Client: Which surface of the target does this binder cover? The target is a helix-turn-helix domain-containing protein from Staphylococcaceae, and the binder is a nanobody. I number both chains sequentially from the first residue shown.
Target sequence: MFLTVKETAELLRMSERQVYKLIQQNVIPHIKIKGKILVEREELLLSIKHKEDSDNAKNKTTTITD
Starting nanobody: QVQLVESGGGLVQAGGSLRLSCAASGRFSIILWDGWFRQAPGKERDIVAAINSSKGNTYYADSVKGRFTISRDNAKNTVYLQMNSLKPEDTAVYYCNALYLEEGGGGFGASWGQGTQVTVSS

Co-folded model of the target and the binder:
């Protein structure tokens, strides 16, 4: 699921200019598609990258032992 | 769903320091970023600082650069704002904010704290 810059600005009660600044500083997780910027959750992006690997990967085990 | 509780505000003399804390609790999958905003009387709420929760990248408004430091303790889901060299113009109600993912594959959520007053006397 993605938020547009406009939706993000409304949700966070700030201007679109301010949202773009936060995206430029890599404070808000985002992707860029066809010249548009969409705010995206980082966890989903990581899951997509590791889709081919098992879900019981090292990360789940490491979290439990911490 | 997510509750944010600020603490650490108060009255301080110009040149002094305060450390604000914002603890997150409740049901969420992950916090994506945290922000500190402030609102002085008769003015709009403005962003002060923000931090990406996983990468640690930060943003600061020009008016606070070099004086304020945002940090996060991911284990406690708590964000901090260290405010040094305080000036009377820093007087405002400070609000924390979090952008998070809901549990169960829901959507994005945002929460705001109740606010904590910071008053800087000259």

Consultant: It covers a mixed surface. One part is greasy: Met1, Leu3, Leu11, Leu12, Met14, Leu22, Val27, Ile28, Pro29 and Val39. Around it lie charged and polar residues: Arg13, Gln18, Lys21, Gln25, Asn26, Glu40, Arg41, Glu42 and Glu43. The structures and the binding outcomes are all computed, and however plausible they look, none has been measured. The starting nanobody is the first reference, and the model cannot place it on the target with confidence, so its residues have no dependable contacts to describe.

Client: Does glycine 106 to isoleucine favour binding or disfavour it? The position is in CDR3, and the old glycine has no reliable contact.

Consultant: Neither, it seems; predicted binding is about the same, and the reference stays. Isoleucine brings a bulky greasy side chain where there was none, but its placement is just as uncertain, so the contacts explain nothing.

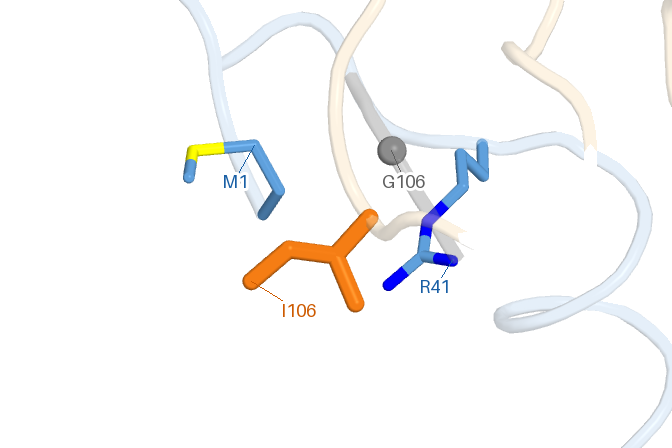
Glycine 106 to isoleucine, with the old residue in gray, the new one in orange and the target's Met1 and Arg41 in blue. These views use one predicted model apiece and draw its polar contacts as dashes; the text goes by what most predictions agree on, which may be fewer bonds.

Client: Give me a call on a triple mutant: asparagine 57 to serine in CDR2, with glycine 106 to lysine and glycine 107 to serine in CDR3. None of the old residues has a dependable contact.

Consultant: Indifferent; predicted binding is flat, and the reference stays. The new side chains cannot be placed reliably either. With three mutations at once, opposing effects could also be hidden.

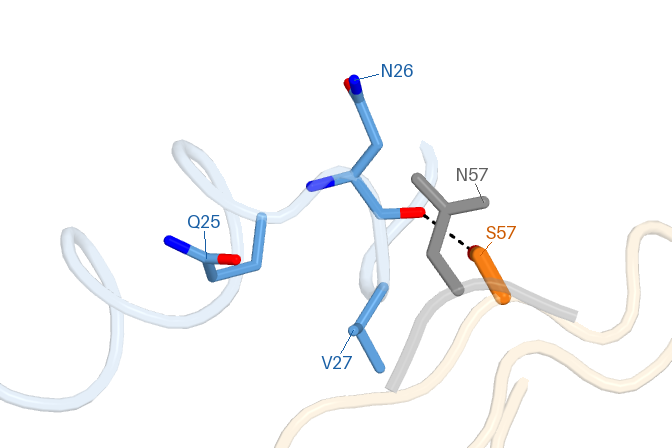
Asparagine 57 to serine, beside the target's Gln25, Asn26 and Val27.

Client: How does glycine 107 to phenylalanine change affinity for the target? This is CDR3 again, with no firm contact for the old glycine.

Consultant: It probably leaves predicted affinity unchanged, so the reference stays. A large aromatic ring could in principle suit a greasy surface, but the model shows no trustworthy contact for it.

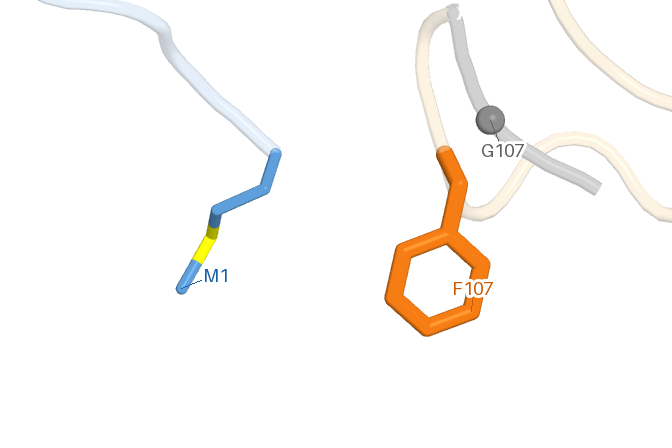
Glycine 107 to phenylalanine, beside the target's Met1.

Client: Does isoleucine 51 to leucine, in CDR2, favour binding or disfavour it? The isoleucine's contacts are equally unsettled.

Consultant: Neither, it seems, by the prediction; the reference is kept. The two side chains are similar in size and greasiness, which may be why little changes, though the leucine's position is also unresolved.

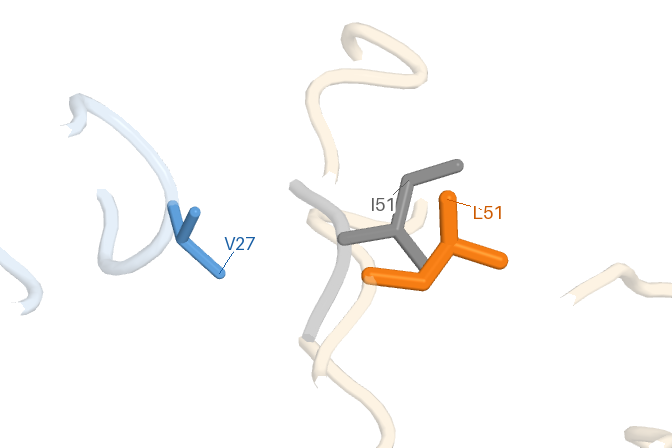
Isoleucine 51 to leucine, beside the target's Val27.

Client: Give me a call on glycine 109 to asparagine, in CDR3. The old glycine has no reliable contact.

Consultant: Keep; predicted binding improves, and this mutant becomes the new reference. Asparagine 109 only grazes the target's Leu11. That is too little to explain the gain, so the reason stays open.

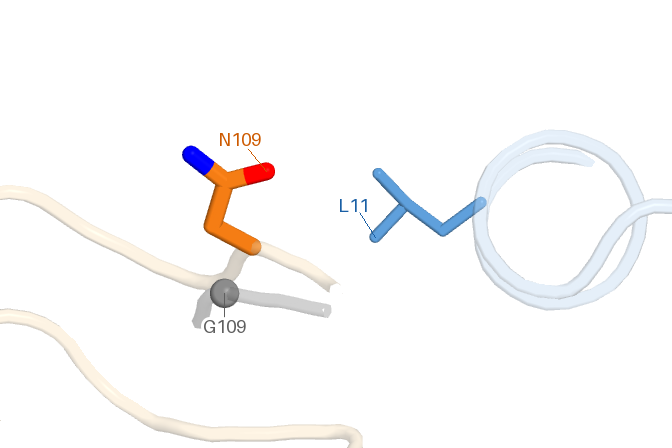
Glycine 109 to asparagine, beside the target's Leu11.

Client: How does serine 54 to valine change affinity? In the reference, this CDR2 serine lightly touches the target's Glu42.

Consultant: It probably lowers it; the prediction is worse, and the reference stays. The valine has no dependable contact. A likely reason is polarity: serine suits a charged glutamate better than a greasy side chain does.

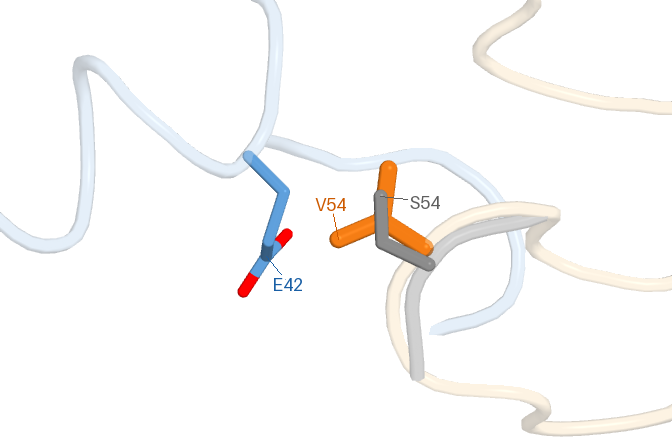
Serine 54 to valine, with the mutant laid onto the earlier design's pose, beside the target's Glu42.

Client: Does asparagine 52 to threonine favour binding or disfavour it? The old CDR2 asparagine rests against the target's Val27.

Consultant: Disfavours it, and by a wide margin in the prediction; the reference stays. The contact with Val27 can no longer be placed with confidence. Threonine is smaller and lacks asparagine's amide group, so losing that group may be what hurts.

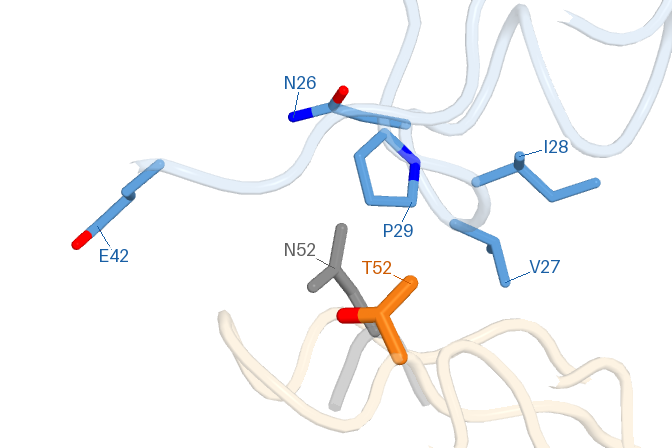
Asparagine 52 to threonine, among the target's Asn26, Val27, Ile28, Pro29 and Glu42.

Client: Give me a call on leucine 32 to asparagine, in CDR1. The leucine sits against the target's Pro29 and Arg41.

Consultant: Cut; binding is predicted to be far worse, so the reference stays. No reliable contact remains at this position. The probable reason is the swap of a greasy side chain for a polar one beside Pro29.

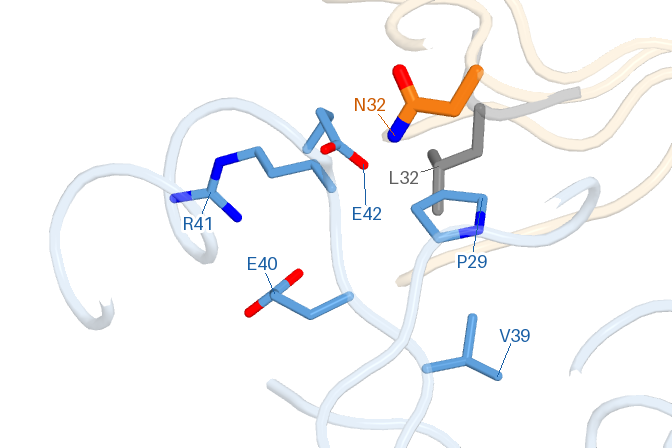
Leucine 32 to asparagine, with the mutant laid onto the earlier design's pose, among the target's Pro29, Val39, Glu40, Arg41 and Glu42.

Client: How does tryptophan 33 to leucine change affinity? The tryptophan, also in CDR1, lies against the target's Leu12, Met14 and Leu22.

Consultant: It probably raises it, with a large predicted gain, and this mutant becomes the new reference. Leucine 33 now meets Ile28 instead, and asparagine 57 loses its hydrogen bond to the backbone of Asn26. On paper that is fewer contacts, so they don't explain the gain. Perhaps the smaller side chain relieves crowding.

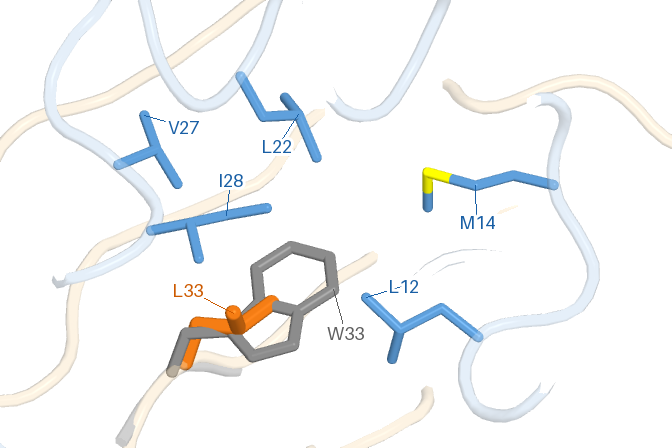
Tryptophan 33 to leucine, among the target's Leu12, Met14, Leu22, Val27 and Ile28.

Client: Does phenylalanine 108 to tyrosine favour binding or disfavour it? This CDR3 phenylalanine covers the target's Met1, Phe2, Leu3 and Glu40.

Consultant: Neither, it seems; predicted binding is about level, and the reference stays. Tyrosine keeps Leu3 and Glu40, and hydrogen-bonds to Glu40 and to the backbone of Arg41, but it gives up Met1 and Phe2. The new polar contacts may simply offset the lost greasy ones.

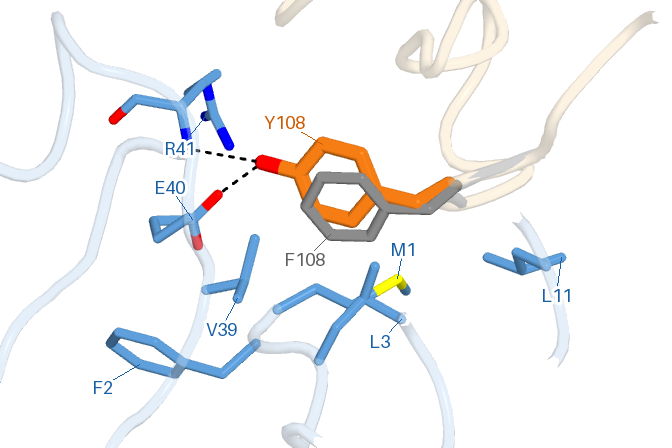
Phenylalanine 108 to tyrosine, among the target's Met1, Phe2, Leu3, Leu11, Val39, Glu40 and Arg41.

Client: Give me a call on serine 54 to valine once more, now that leucine 33 is in the reference. The serine still makes slight contact with the target's Glu42.

Consultant: Cut; binding is predicted to be far worse, and the reference stays. The valine leaves Glu42 and just reaches Leu46. Elsewhere, leucine 33 gains Val27 while leucine 32 loses Pro29. The same inference holds: a greasy side chain is a poor partner for a glutamate.

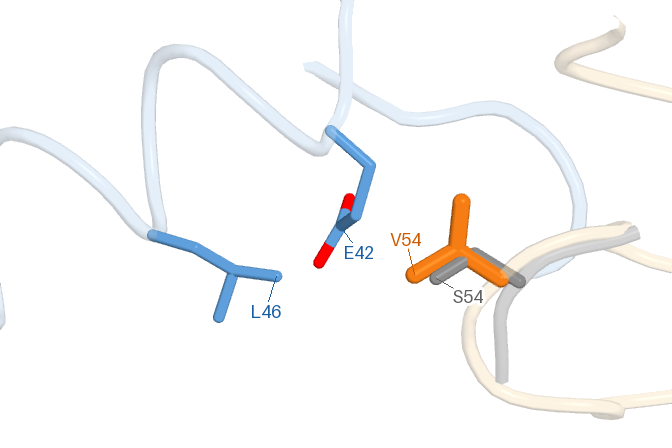
Serine 54 to valine in the later reference, beside the target's Glu42 and Leu46.

Client: How does a CDR2 triple mutant change affinity: asparagine 52 to lysine, asparagine 57 to tyrosine and tyrosine 59 to asparagine? Asparagine 52 touches the target's Val27 and hydrogen-bonds to its backbone, asparagine 57 rests on Asn26, and tyrosine 59 lies on Leu22.

Consultant: It probably lowers it, and the predicted loss is large; the reference stays. None of the three new residues has a contact the model can vouch for. Three working contacts are disturbed together, so the blame can't be divided.

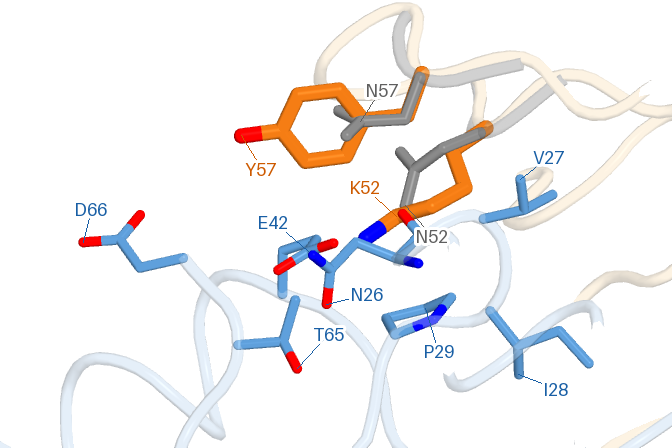
Asparagine 52 to lysine and asparagine 57 to tyrosine, with the mutant laid onto the earlier design's pose, near the target's Asn26, Val27, Ile28, Pro29 and Glu42.

Client: Does another triple favour binding or disfavour it: leucine 33 to methionine in CDR1, threonine 58 to serine in CDR2 and asparagine 97 to arginine in CDR3? Leucine 33 sits on the target's Ile28, threonine 58 brushes Gln25 and Val27, and asparagine 97 brushes Leu12.

Consultant: Disfavours it strongly, by the prediction, so the reference stays. All the new contacts are uncertain. Arginine 97 puts a charge near greasy Leu12, which may be unwelcome, but nothing here separates it from the other two mutations.

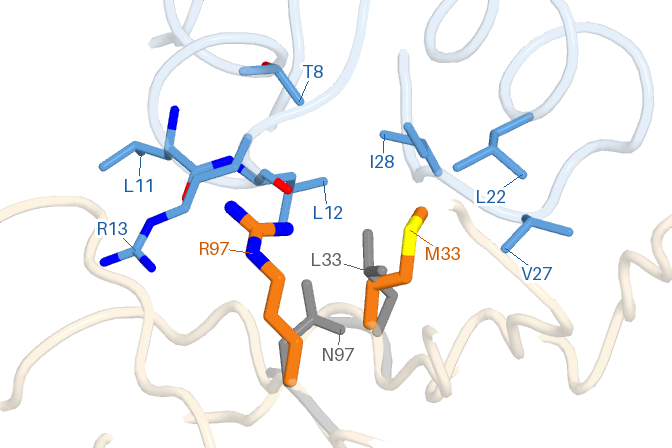
Leucine 33 to methionine and asparagine 97 to arginine, with the mutant laid onto the earlier design's pose, near the target's Leu11, Leu12, Arg13, Leu22 and Ile28.

Client: Give me a call on isoleucine 30 to serine and aspartate 34 to asparagine, both in CDR1, together with phenylalanine 108 to tyrosine. The first two old residues have no steady contact, while phenylalanine 108 covers the target's Met1, Phe2, Leu3 and Glu40.

Consultant: Keep; predicted binding improves, and this mutant becomes the new reference. Serine 30 skims Arg41 and Glu43, and asparagine 34 still has no steady contact. Tyrosine 108 lies on Leu3, Glu40 and Arg41, with hydrogen bonds to Glu40 and the backbone of Arg41. Leucine 99 also gains Leu3. Tyrosine 108 alone was predicted flat, so the gain may need the CDR1 mutations, but neither was tried alone.

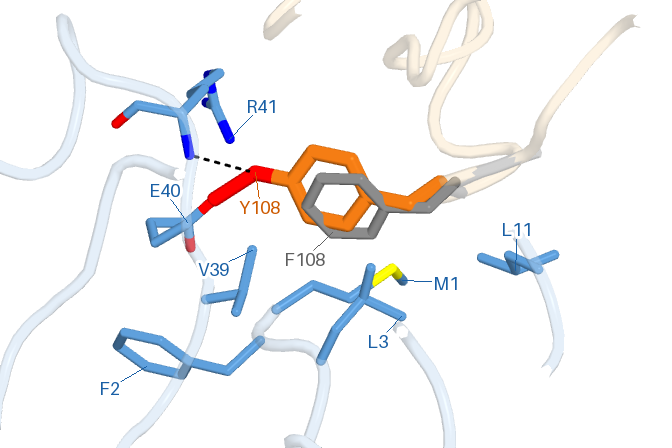
Phenylalanine 108 to tyrosine within the triple mutant, among the target's Met1, Phe2, Leu3, Leu11, Val39, Glu40 and Arg41.

Client: How do serine 54 to lysine, threonine 58 to isoleucine and tyrosine 108 to isoleucine, made together, change affinity? Serine 54 sits on the target's Glu42, threonine 58 grazes Gln25 and Val27, and tyrosine 108 has the contacts you just gave.

Consultant: They probably lower it; the prediction is worse, and the reference stays. Lysine 54 keeps Glu42 and isoleucine 58 keeps its light touches. Isoleucine 108 keeps Leu3 and Glu40 but loses Arg41 and both hydrogen bonds, while leucine 99 trades Leu3 for Leu12. The lost hydrogen bonds are a plausible cause, though the mutations aren't separated.

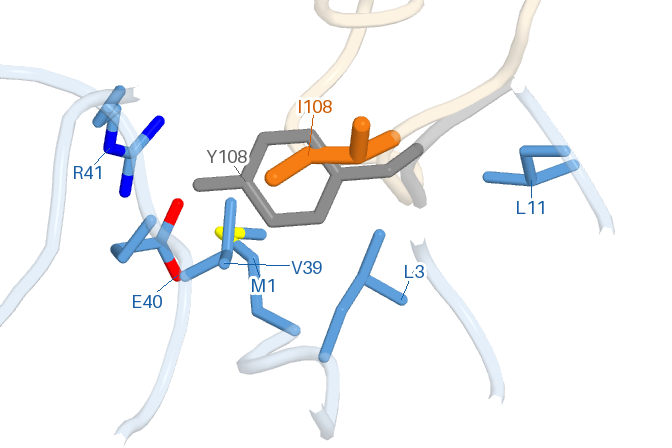
Tyrosine 108 to isoleucine within the triple mutant, among the target's Met1, Leu3, Leu11, Val39, Glu40 and Arg41.

Client: Does leucine 99 to alanine, in CDR3, favour binding or disfavour it? The leucine lies against the target's Leu3 and Leu11.

Consultant: Disfavours it, with a large predicted loss; the reference stays. Alanine only skims Leu12. Its side chain is probably too small to fill the greasy spot that leucine occupies.

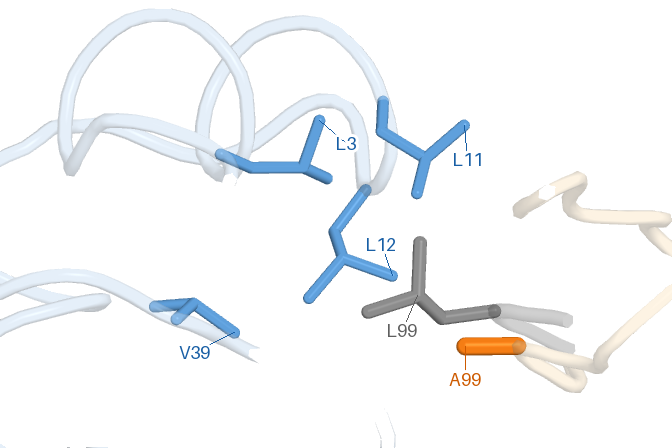
Leucine 99 to alanine, among the target's Leu3, Leu11, Leu12 and Val39.

Client: Give me a call on leucine 32 to aspartate. In the present reference, the leucine still meets the target's Pro29 and Arg41.

Consultant: Cut; binding is predicted to be far worse, and the reference stays. Aspartate keeps Arg41, its opposite charge, but loses Pro29. Leucine 99 swaps Leu3 and Leu11 for Leu12, leucine 33 gains Val27, and tyrosine 108 loses its hydrogen bond to Glu40. Charge attraction apparently doesn't repay the lost greasy contact.

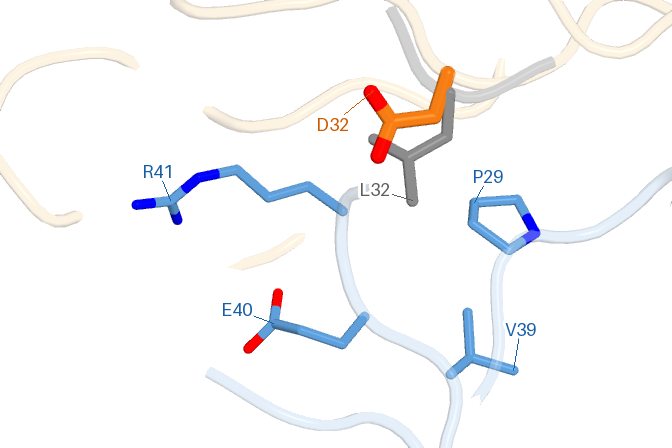
Leucine 32 to aspartate, among the target's Pro29, Val39, Glu40 and Arg41.

Client: How does leucine 32 to asparagine change affinity in this reference? The old contacts are the same, Pro29 and Arg41.

Consultant: It probably lowers it, again by a lot in the prediction, so the reference stands. Asparagine keeps Pro29 but loses Arg41. Leucine 99 loses Leu3 and Leu11, while leucine 33 gains Val27. A polar side chain seems a poor substitute for leucine here.

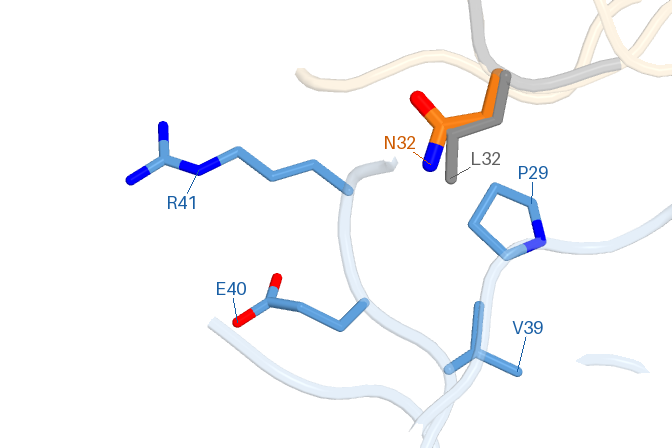
Leucine 32 to asparagine in the later reference, among the target's Pro29, Val39, Glu40 and Arg41.

Client: So which design ends up best?

Consultant: The mutant with serine 30, leucine 33, asparagine 34, tyrosine 108 and asparagine 109. It is predicted to bind far better than the starting nanobody, with moderate confidence in its modelled interface.
Final nanobody: QVQLVESGGGLVQAGGSLRLSCAASGRFSSILLNGWFRQAPGKERDIVAAINSSKGNTYYADSVKGRFTISRDNAKNTVYLQMNSLKPEDTAVYYCNALYLEEGGGGYNASWGQGTQVTVSS

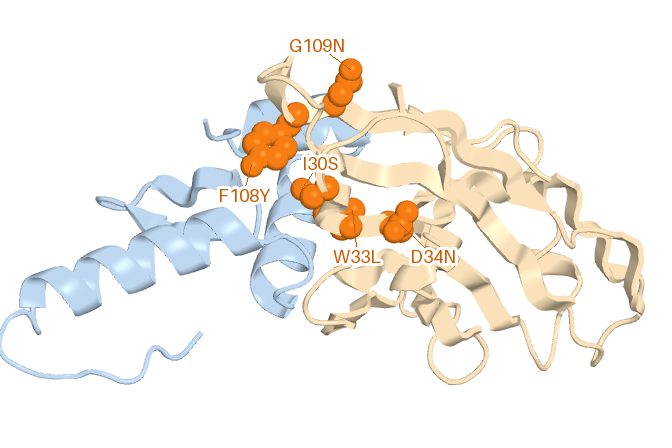
The whole final complex, with the target in pale blue, the binder in pale orange and the side chains that differ from the start as orange spheres.

Client: What does this target want from a binder?

Consultant: The predictions favor greasy side chains over its greasy patches. Position 32 wants leucine against Pro29 and Arg41; avoid asparagine or aspartate. Position 99 wants leucine's bulk against Leu3 and Leu11; avoid trimming it to alanine. At 33, leucine is strongly preferred to tryptophan, while methionine was tried only in company.

Polar contacts matter too. Keep asparagine 52 at Val27, since threonine alone is predicted to cost a lot. Near Glu42, keep serine 54 and avoid valine; lysine there remains unresolved. The modelled salt bridge from lysine 55 to Glu42 is worth preserving, though no mutation tests it.

At 108, phenylalanine and tyrosine look interchangeable on their own, and isoleucine is doubtful. Asparagine 109 is favored over glycine for no clear reason, and the shares of serine 30 and asparagine 34 are unknown. The flat results at 51, 106 and 107 teach little, because that reference had no dependable pose.